Q: The target is a cytochrome P450 from Trifolieae: MVHKCNIDAAFSSLNNRVGIGVCIRDEDGAYVLAKYEQFTLLCDVKIGEALGLLSALNWVHDLNLGPVEFELDSKVVVDKFHSNKGDDTELGEIVSHCRRLFFSHYNNSSVEFIRRQANDVAHSLAKAATYVASPQI

The starting minibinder is: QTQEFDARKNKDLPIARKTQPVEVDGKLRYVTFTYDKKTNILGLSLSKDKDGDKPDETLVNAKFPPQ

The two are predicted to dock like this:
């Protein structure tokens, strides 16, 4: 039984926000869980996508779901994740953190590239996250 | 700023649902997650009412692809 975890980031220059959308499906494709997360910051698209992966790796570990296929529509992040060469860039640091979490906490799992069209739920959640915030009450 | 929705907690219902407070443009609103188990559609909507019974904006209406 292998769960699938879809991840995307979205950006709103109007609201100066980055939104992260994460959703999990079971082996039959049925929905299990979703999360959205918001940061008030301006960052590179690739940084937002890498932060999305980092967020998912932390969150899913706490769920104890067994093997998970993490899926992103960011070729750059996925390629850098599979590269064994770290670098000193901000993107490189985030991806190095993702690799440490992945290899320390996950077995029989993967991080793979998928097309945007197959990532619509995660993308929609990410967009929504740029629009809403937690209340200050 | 994190919001989560776990459809597993409503296993016996055909539609799982959760409403929680959010802020939109500095104003208190309520966001409602829905998941329709028959259609595999995840929804997210906004309302002014705390129970989410009168949605006035749809943020997400997306179907998961088959495996």
């Amino acid at each position: 039984m292998v769960h699938k975890c879809n991840i995307d980031a979205a950006f709103s220059s109007l609201n100066n926000r980055v939104g992260i959308g994460v959703c999990i499906r079971d082996e039959d494709g049925a929905y299990v869980l979703a999360k959205y997360e918001q940061f008030t910051l301006l960052c590179d698209v690739k940084i937002g996508e890498a932060l999305g992966l980092l967020s998912a790796l932390n969150w899913v570990h706490d769920l104890n779901l067994g093997p998970v296929e993490f899926e992103l529509d960011s070729k750059v992040v996925v390629d850098k994740f599979h590269s064994n060469k770290g670098d000193d860039t901000e993107l490189g640091e985030i991806v190095s953190h993702c690799r440490r979490l992945f290899f320390s906490h996950y077995n029989n799992s993967s991080v793979e590239f998928i097309r945007r069209q197959a990532n619509d739920v995660a993308h929609s959640l990410a967009k929504a996250a740029t629009y809403v915030a937690s209340p200050q009450i | 700023q994190t919001q989560e929705f776990d459809a597993r907690k409503n296993k016996d219902l055909p539609i799982a649902r959760k409403t929680q407070p959010v802020e939109v443009d500095g104003k208190l609103r309520y966001v409602t997650f829905t998941y329709d188990k028959k259609t595999n559609i995840l929804g997210l909507s906004l309302s002014k009412d705390k129970d989410g019974d009168k949605p006035d904006e749809t943020l997400v209406n997306a179907k998961f692809p088959p495996q």

All structures and binding effects here are computed, not measured.

The first variant combines binder mutations Q3→D and F64→L. Q3 pairs backbones with target Y36, and loop residue F64 touches target C23, R25, Y31 and V121. What happens?

A: The predicted effect is positive, and both mutations carry forward. D3 keeps the pairing and adds a hydrogen bond to Y36, while L64 keeps the same neighbors. Either could be responsible.

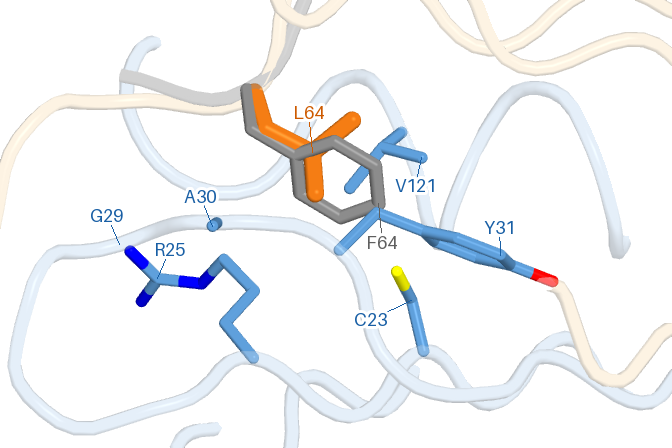
F64→L beside target R25, Y31 and V121, with the old side chain gray, the new one orange and target residues blue. Here and below, any dashes link polar atoms that lie close in one sampled model; the description keeps to bonds found in a majority of the models.

Q: What about K11→P, at a binder loop position with no steady target contact?

A: It is predicted to be neutral and is not kept. Proline makes no lasting contact either, which probably explains the indifference.

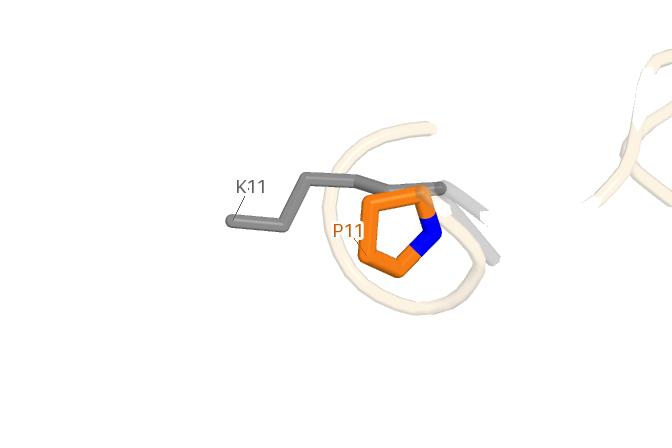
K11→P, with no target residue close enough to draw.

Q: Binder V24, in the second strand, rests against target Y131 and V132. How does V24→M fare?

A: It is predicted to bind much more weakly. Methionine touches the same residues, but binder E23 loses its backbone hydrogen bond to target A133, and binder P21 leaves target P135. The longer side chain may disturb the strand pairing.

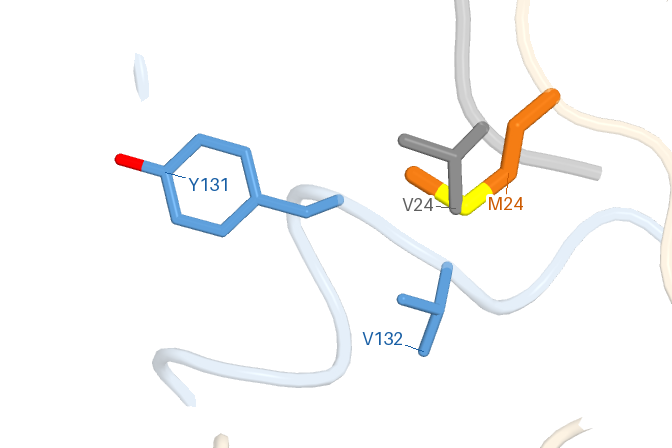
V24→M with target Y131 and V132.

Q: And F5→M? In the binder's first strand, F5 touches target Y31 and forms backbone hydrogen bonds with Y31 and A34.

A: The predicted effect is negligible, so F5 stays. M5 has no steady contact, and binder Q1 loses hydrogen bonds to target Q38 and S134. The contacts don't explain why this costs so little.

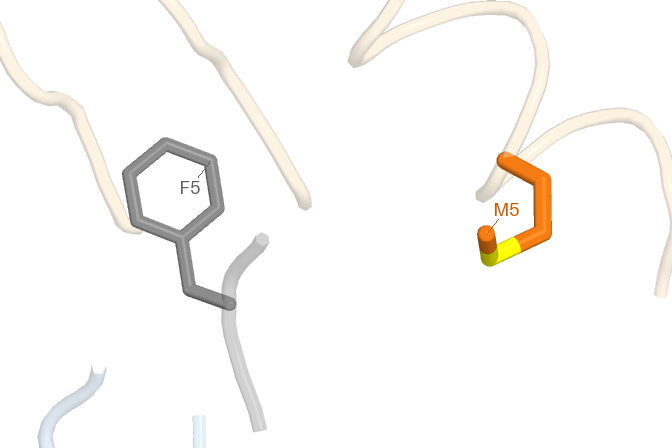
F5→M, with the old binder laid onto the new pose and no target residue near enough to draw.

Q: Binder L59, in the fifth strand, lies against target A128 and Y131. What does L59→R do?

A: It is predicted to destabilize the complex greatly, and no reliable binding arrangement emerges. A charged side chain probably suits this largely nonpolar helix surface poorly.

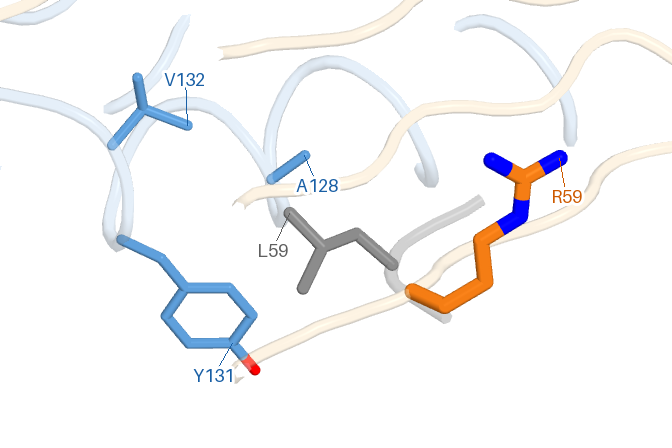
L59→R with target A128, Y131 and V132.

Q: Take D3→E, Y35→W and L59→W together. Binder D3 hydrogen-bonds to target Y36, binder Y35 to the backbone of target Y31, and binder L59 touches target A128 and Y131.

A: The predicted effect is negative. E3 retains only its backbone bond and packing with Y36, W35 touches Y31 without a hydrogen bond, and W59 also reaches target V132. Lost hydrogen bonds or added bulk could be the cause.

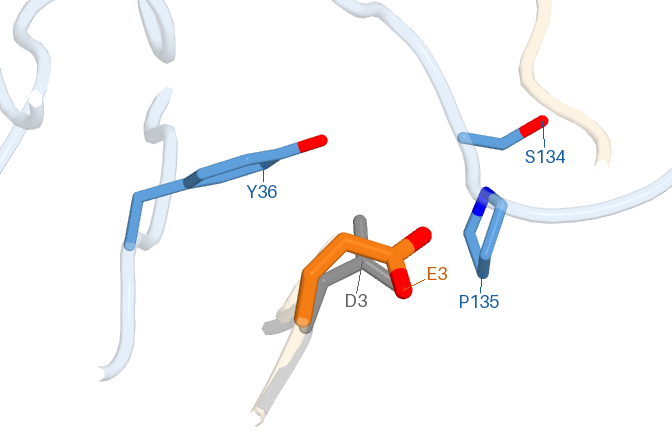
D3→E with target Y36, S134 and P135.

Q: Binder loop residue R8 touches target V32. What if R8→E reverses its charge?

A: Predicted binding is about the same, and R8 stays. E8 has no steady contact, suggesting that the arginine contributes little.

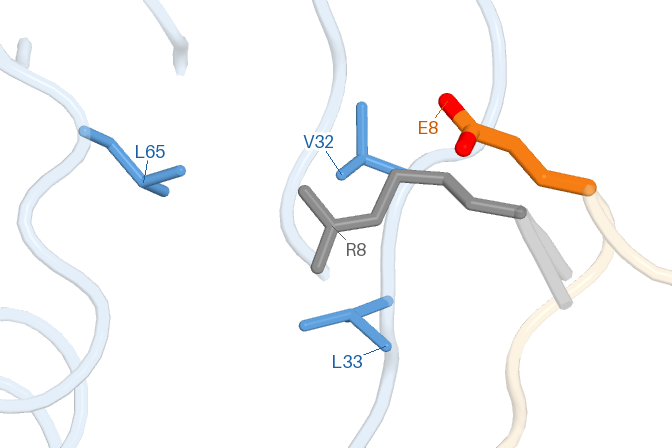
R8→E with target V32, L33 and L65.

Q: How about binder T2→M, L44→M and V60→R? T2 touches target K35 and E37, L44 grazes target Y36 and A128, and V60 sits against target S124 and L125.

A: The set is predicted to be strongly deleterious, leaving the binder's placement uncertain. A charge beside nonpolar L125 is a plausible cause, though no mutation is isolated.

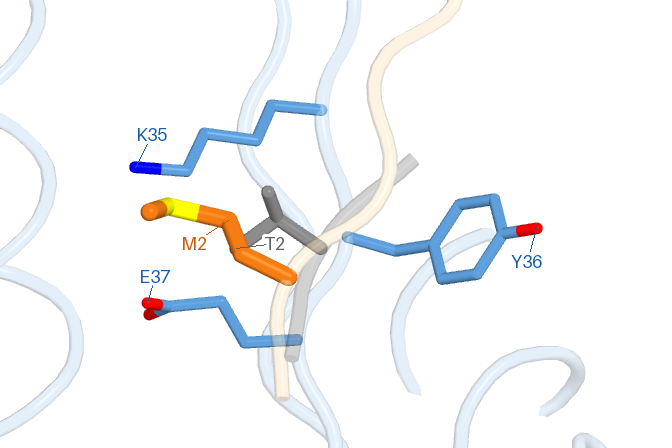
T2→M with target K35, Y36 and E37.

Q: Binder V22, in the second strand, contacts target V132. What comes of V22→Y?

A: Much weaker binding is predicted. Tyrosine hydrogen-bonds to target Y36 and also reaches A133 and S134, but binder D3 loses its extra hydrogen bond to Y36 and binder V24 leaves V132. The ring seems to gain contacts by displacing its neighbors.

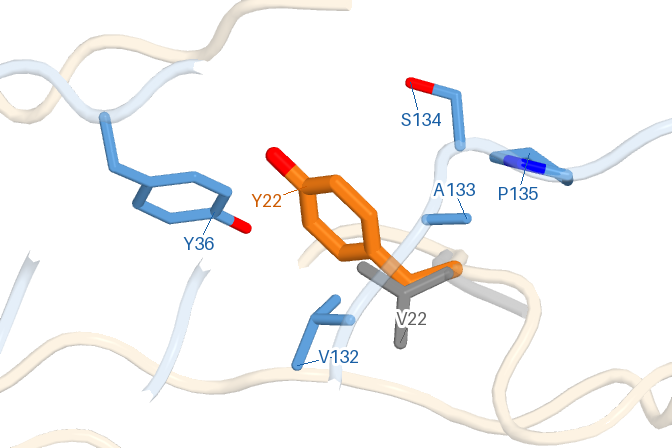
V22→Y with target Y36, V132, A133 and S134.

Q: Consider binder A62→K, L64→A and Q67→S. A62 touches target V121, L64 touches target C23, R25, Y31 and V121, and terminal Q67 touches target D28.

A: This variant is predicted to bind more tightly and becomes the best design so far. K62 forms a salt bridge with target D120 and lies along V121 and S124. A64 touches only Y31, and S67 merely brushes the target. Binder F5 and A7 shift from Y31 toward target A34 and V32. The charge pair may help, but the gain belongs to the set.

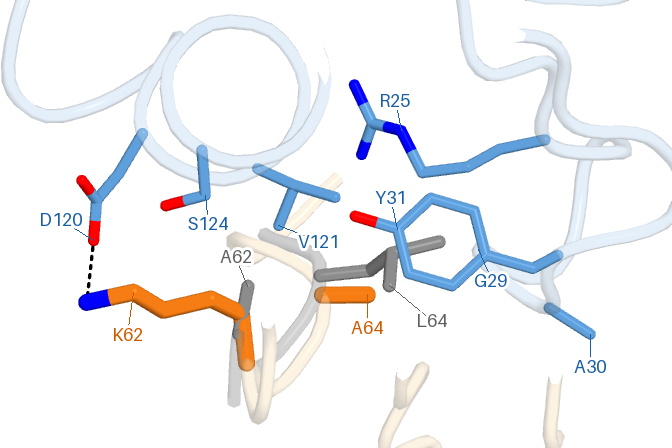
L64→A and A62→K with target R25, Y31, D120, V121 and S124.

Q: What about binder R8→W with L42→D? R8 touches target V32, while L42, in the fourth strand, meets target Y31, A34 and L125.

A: The predicted effect is strongly negative, with no dependable model of the complex. Burying a carboxylate among those hydrophobic residues is probably costly, although the tryptophan may contribute.

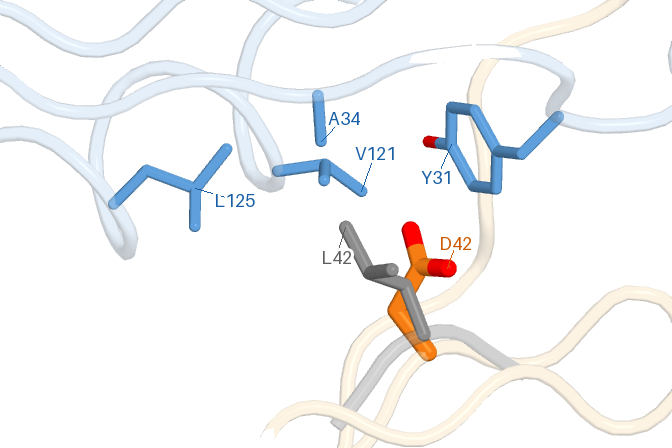
L42→D laid onto the earlier design's pose, with target Y31, A34, V121 and L125.

Q: Suppose binder D3→Q, E23→A and L59→R are combined. D3 and E23 pair backbones with target Y36 and A133, respectively, and L59 touches target A128 and Y131.

A: They are predicted to destabilize the complex. Q3 and A23 preserve their contacts, but R59 touches only Y131, from which binder V24 and L46 withdraw. Given its result alone, arginine is the likeliest cause.

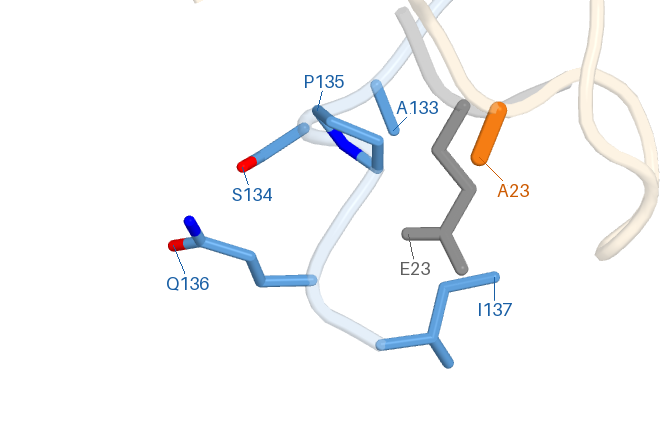
E23→A with target A133, S134 and P135.

Q: And binder V22→M with V24→M? Both valines touch target V132, and V24 also meets Y131.

A: The pair is predicted to be deleterious. The methionines keep those contacts and M22 adds target A133, but binder P21 leaves target P135 and binder D3 loses its extra bond to target Y36. Again, longer side chains appear to fit poorly here.

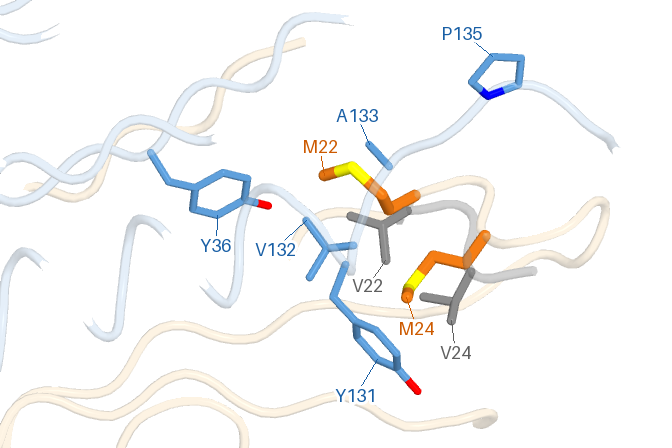
V22→M and V24→M with target Y131, V132 and A133.

Q: What follows from binder F5→Y, Y35→L and K62→M? F5 pairs with target A34, Y35 hydrogen-bonds to target Y31's backbone, and K62 forms the salt bridge with target D120.

A: The variant is predicted to bind far more weakly, without a trustworthy bound structure. Leucine lacks the hydroxyl and methionine the charge that those side-chain interactions need. Either loss could matter, as could the change at position 5.

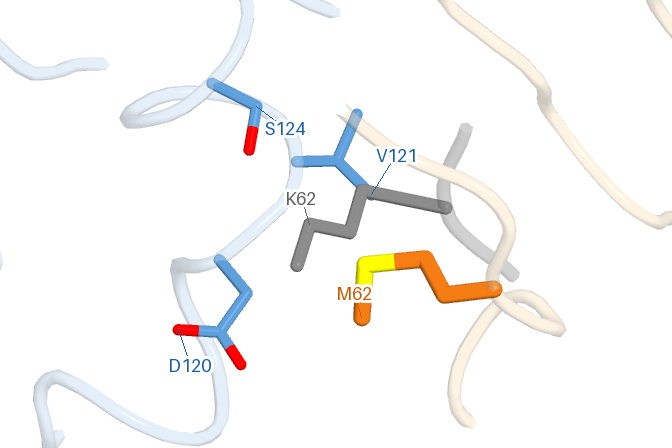
K62→M with target D120, V121 and S124.

Q: Binder A64 touches only target Y31. How does A64→L, restoring the leucine, do?

A: Its predicted effect is negative. Leucine regains target C23 and R25, while binder F5 and A7 return to Y31 and give up packing against target A34 and V32. This isolates position 64: in this design alanine is favored, perhaps because it lets the first strand settle differently.

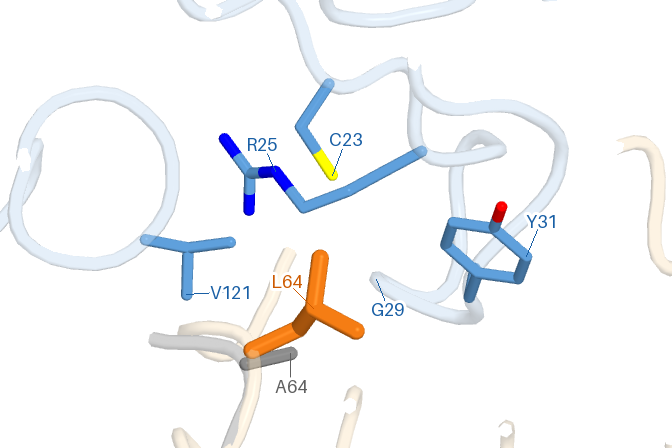
A64→L with target C23, R25 and Y31.

Q: Binder N10 sits in a loop without steady target contact. What does N10→Q do?

A: It is predicted to be beneficial and joins the best design so far. Q10 has no steady contact either, so the contacts offer no explanation.

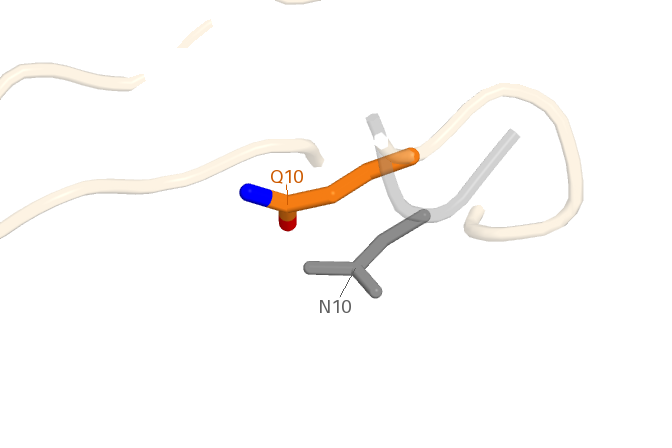
N10→Q, with no target residue within drawing range.

Q: Binder loop residue P65 lies against target R25. What about P65→R?

A: Weaker binding is predicted, so proline stays. R65 touches target G29 instead, and binder F5 and A7 shift back toward target Y31. The loop may miss proline's rigidity, or the two arginines may repel each other.

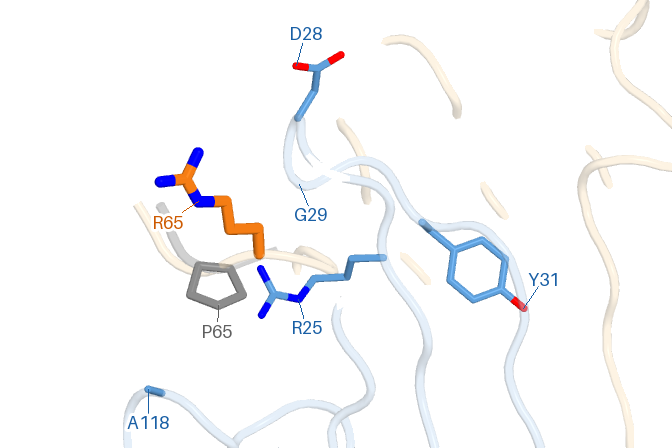
P65→R with target R25, D28, G29 and Y31.

Q: Which design is best overall?

A: The one carrying Q3→D, N10→Q, A62→K, F64→A and Q67→S, which is predicted to bind far more tightly than the start: QTDEFDARKQKDLPIARKTQPVEVDGKLRYVTFTYDKKTNILGLSLSKDKDGDKPDETLVNKKAPPS

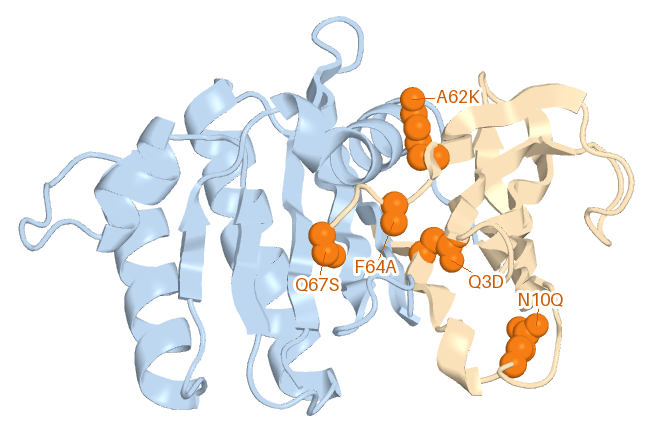
The final complex, with the target pale blue, the binder pale orange and side chains that differ from the start as orange spheres.

Q: What does this target want from a binder?

A: The predictions favor backbone pairing, from binder positions 1, 3, 5 and 7 to target Q38, Y36, A34 and V32, and from binder 23 to target A133. They favor compact valines at binder 22 and 24 against target V132, and leucine at 59 against target A128 and Y131. In the binder's loop, they prefer small alanine at 64 beside target Y31 and proline at 65 against target R25.

Evidence from combined mutations is less certain, but points to hydrophobic residues at binder 42 and 60, tyrosine at 35 bonding to target Y31's backbone, and lysine at 62 opposite target D120. Binder positions 8 and 11 seem tolerant, while glutamine is favored at 10 for no evident reason.

The predictions argue against charges on the nonpolar patches, and against larger side chains at binder 22, 24 and 64, even when they touch more of the target.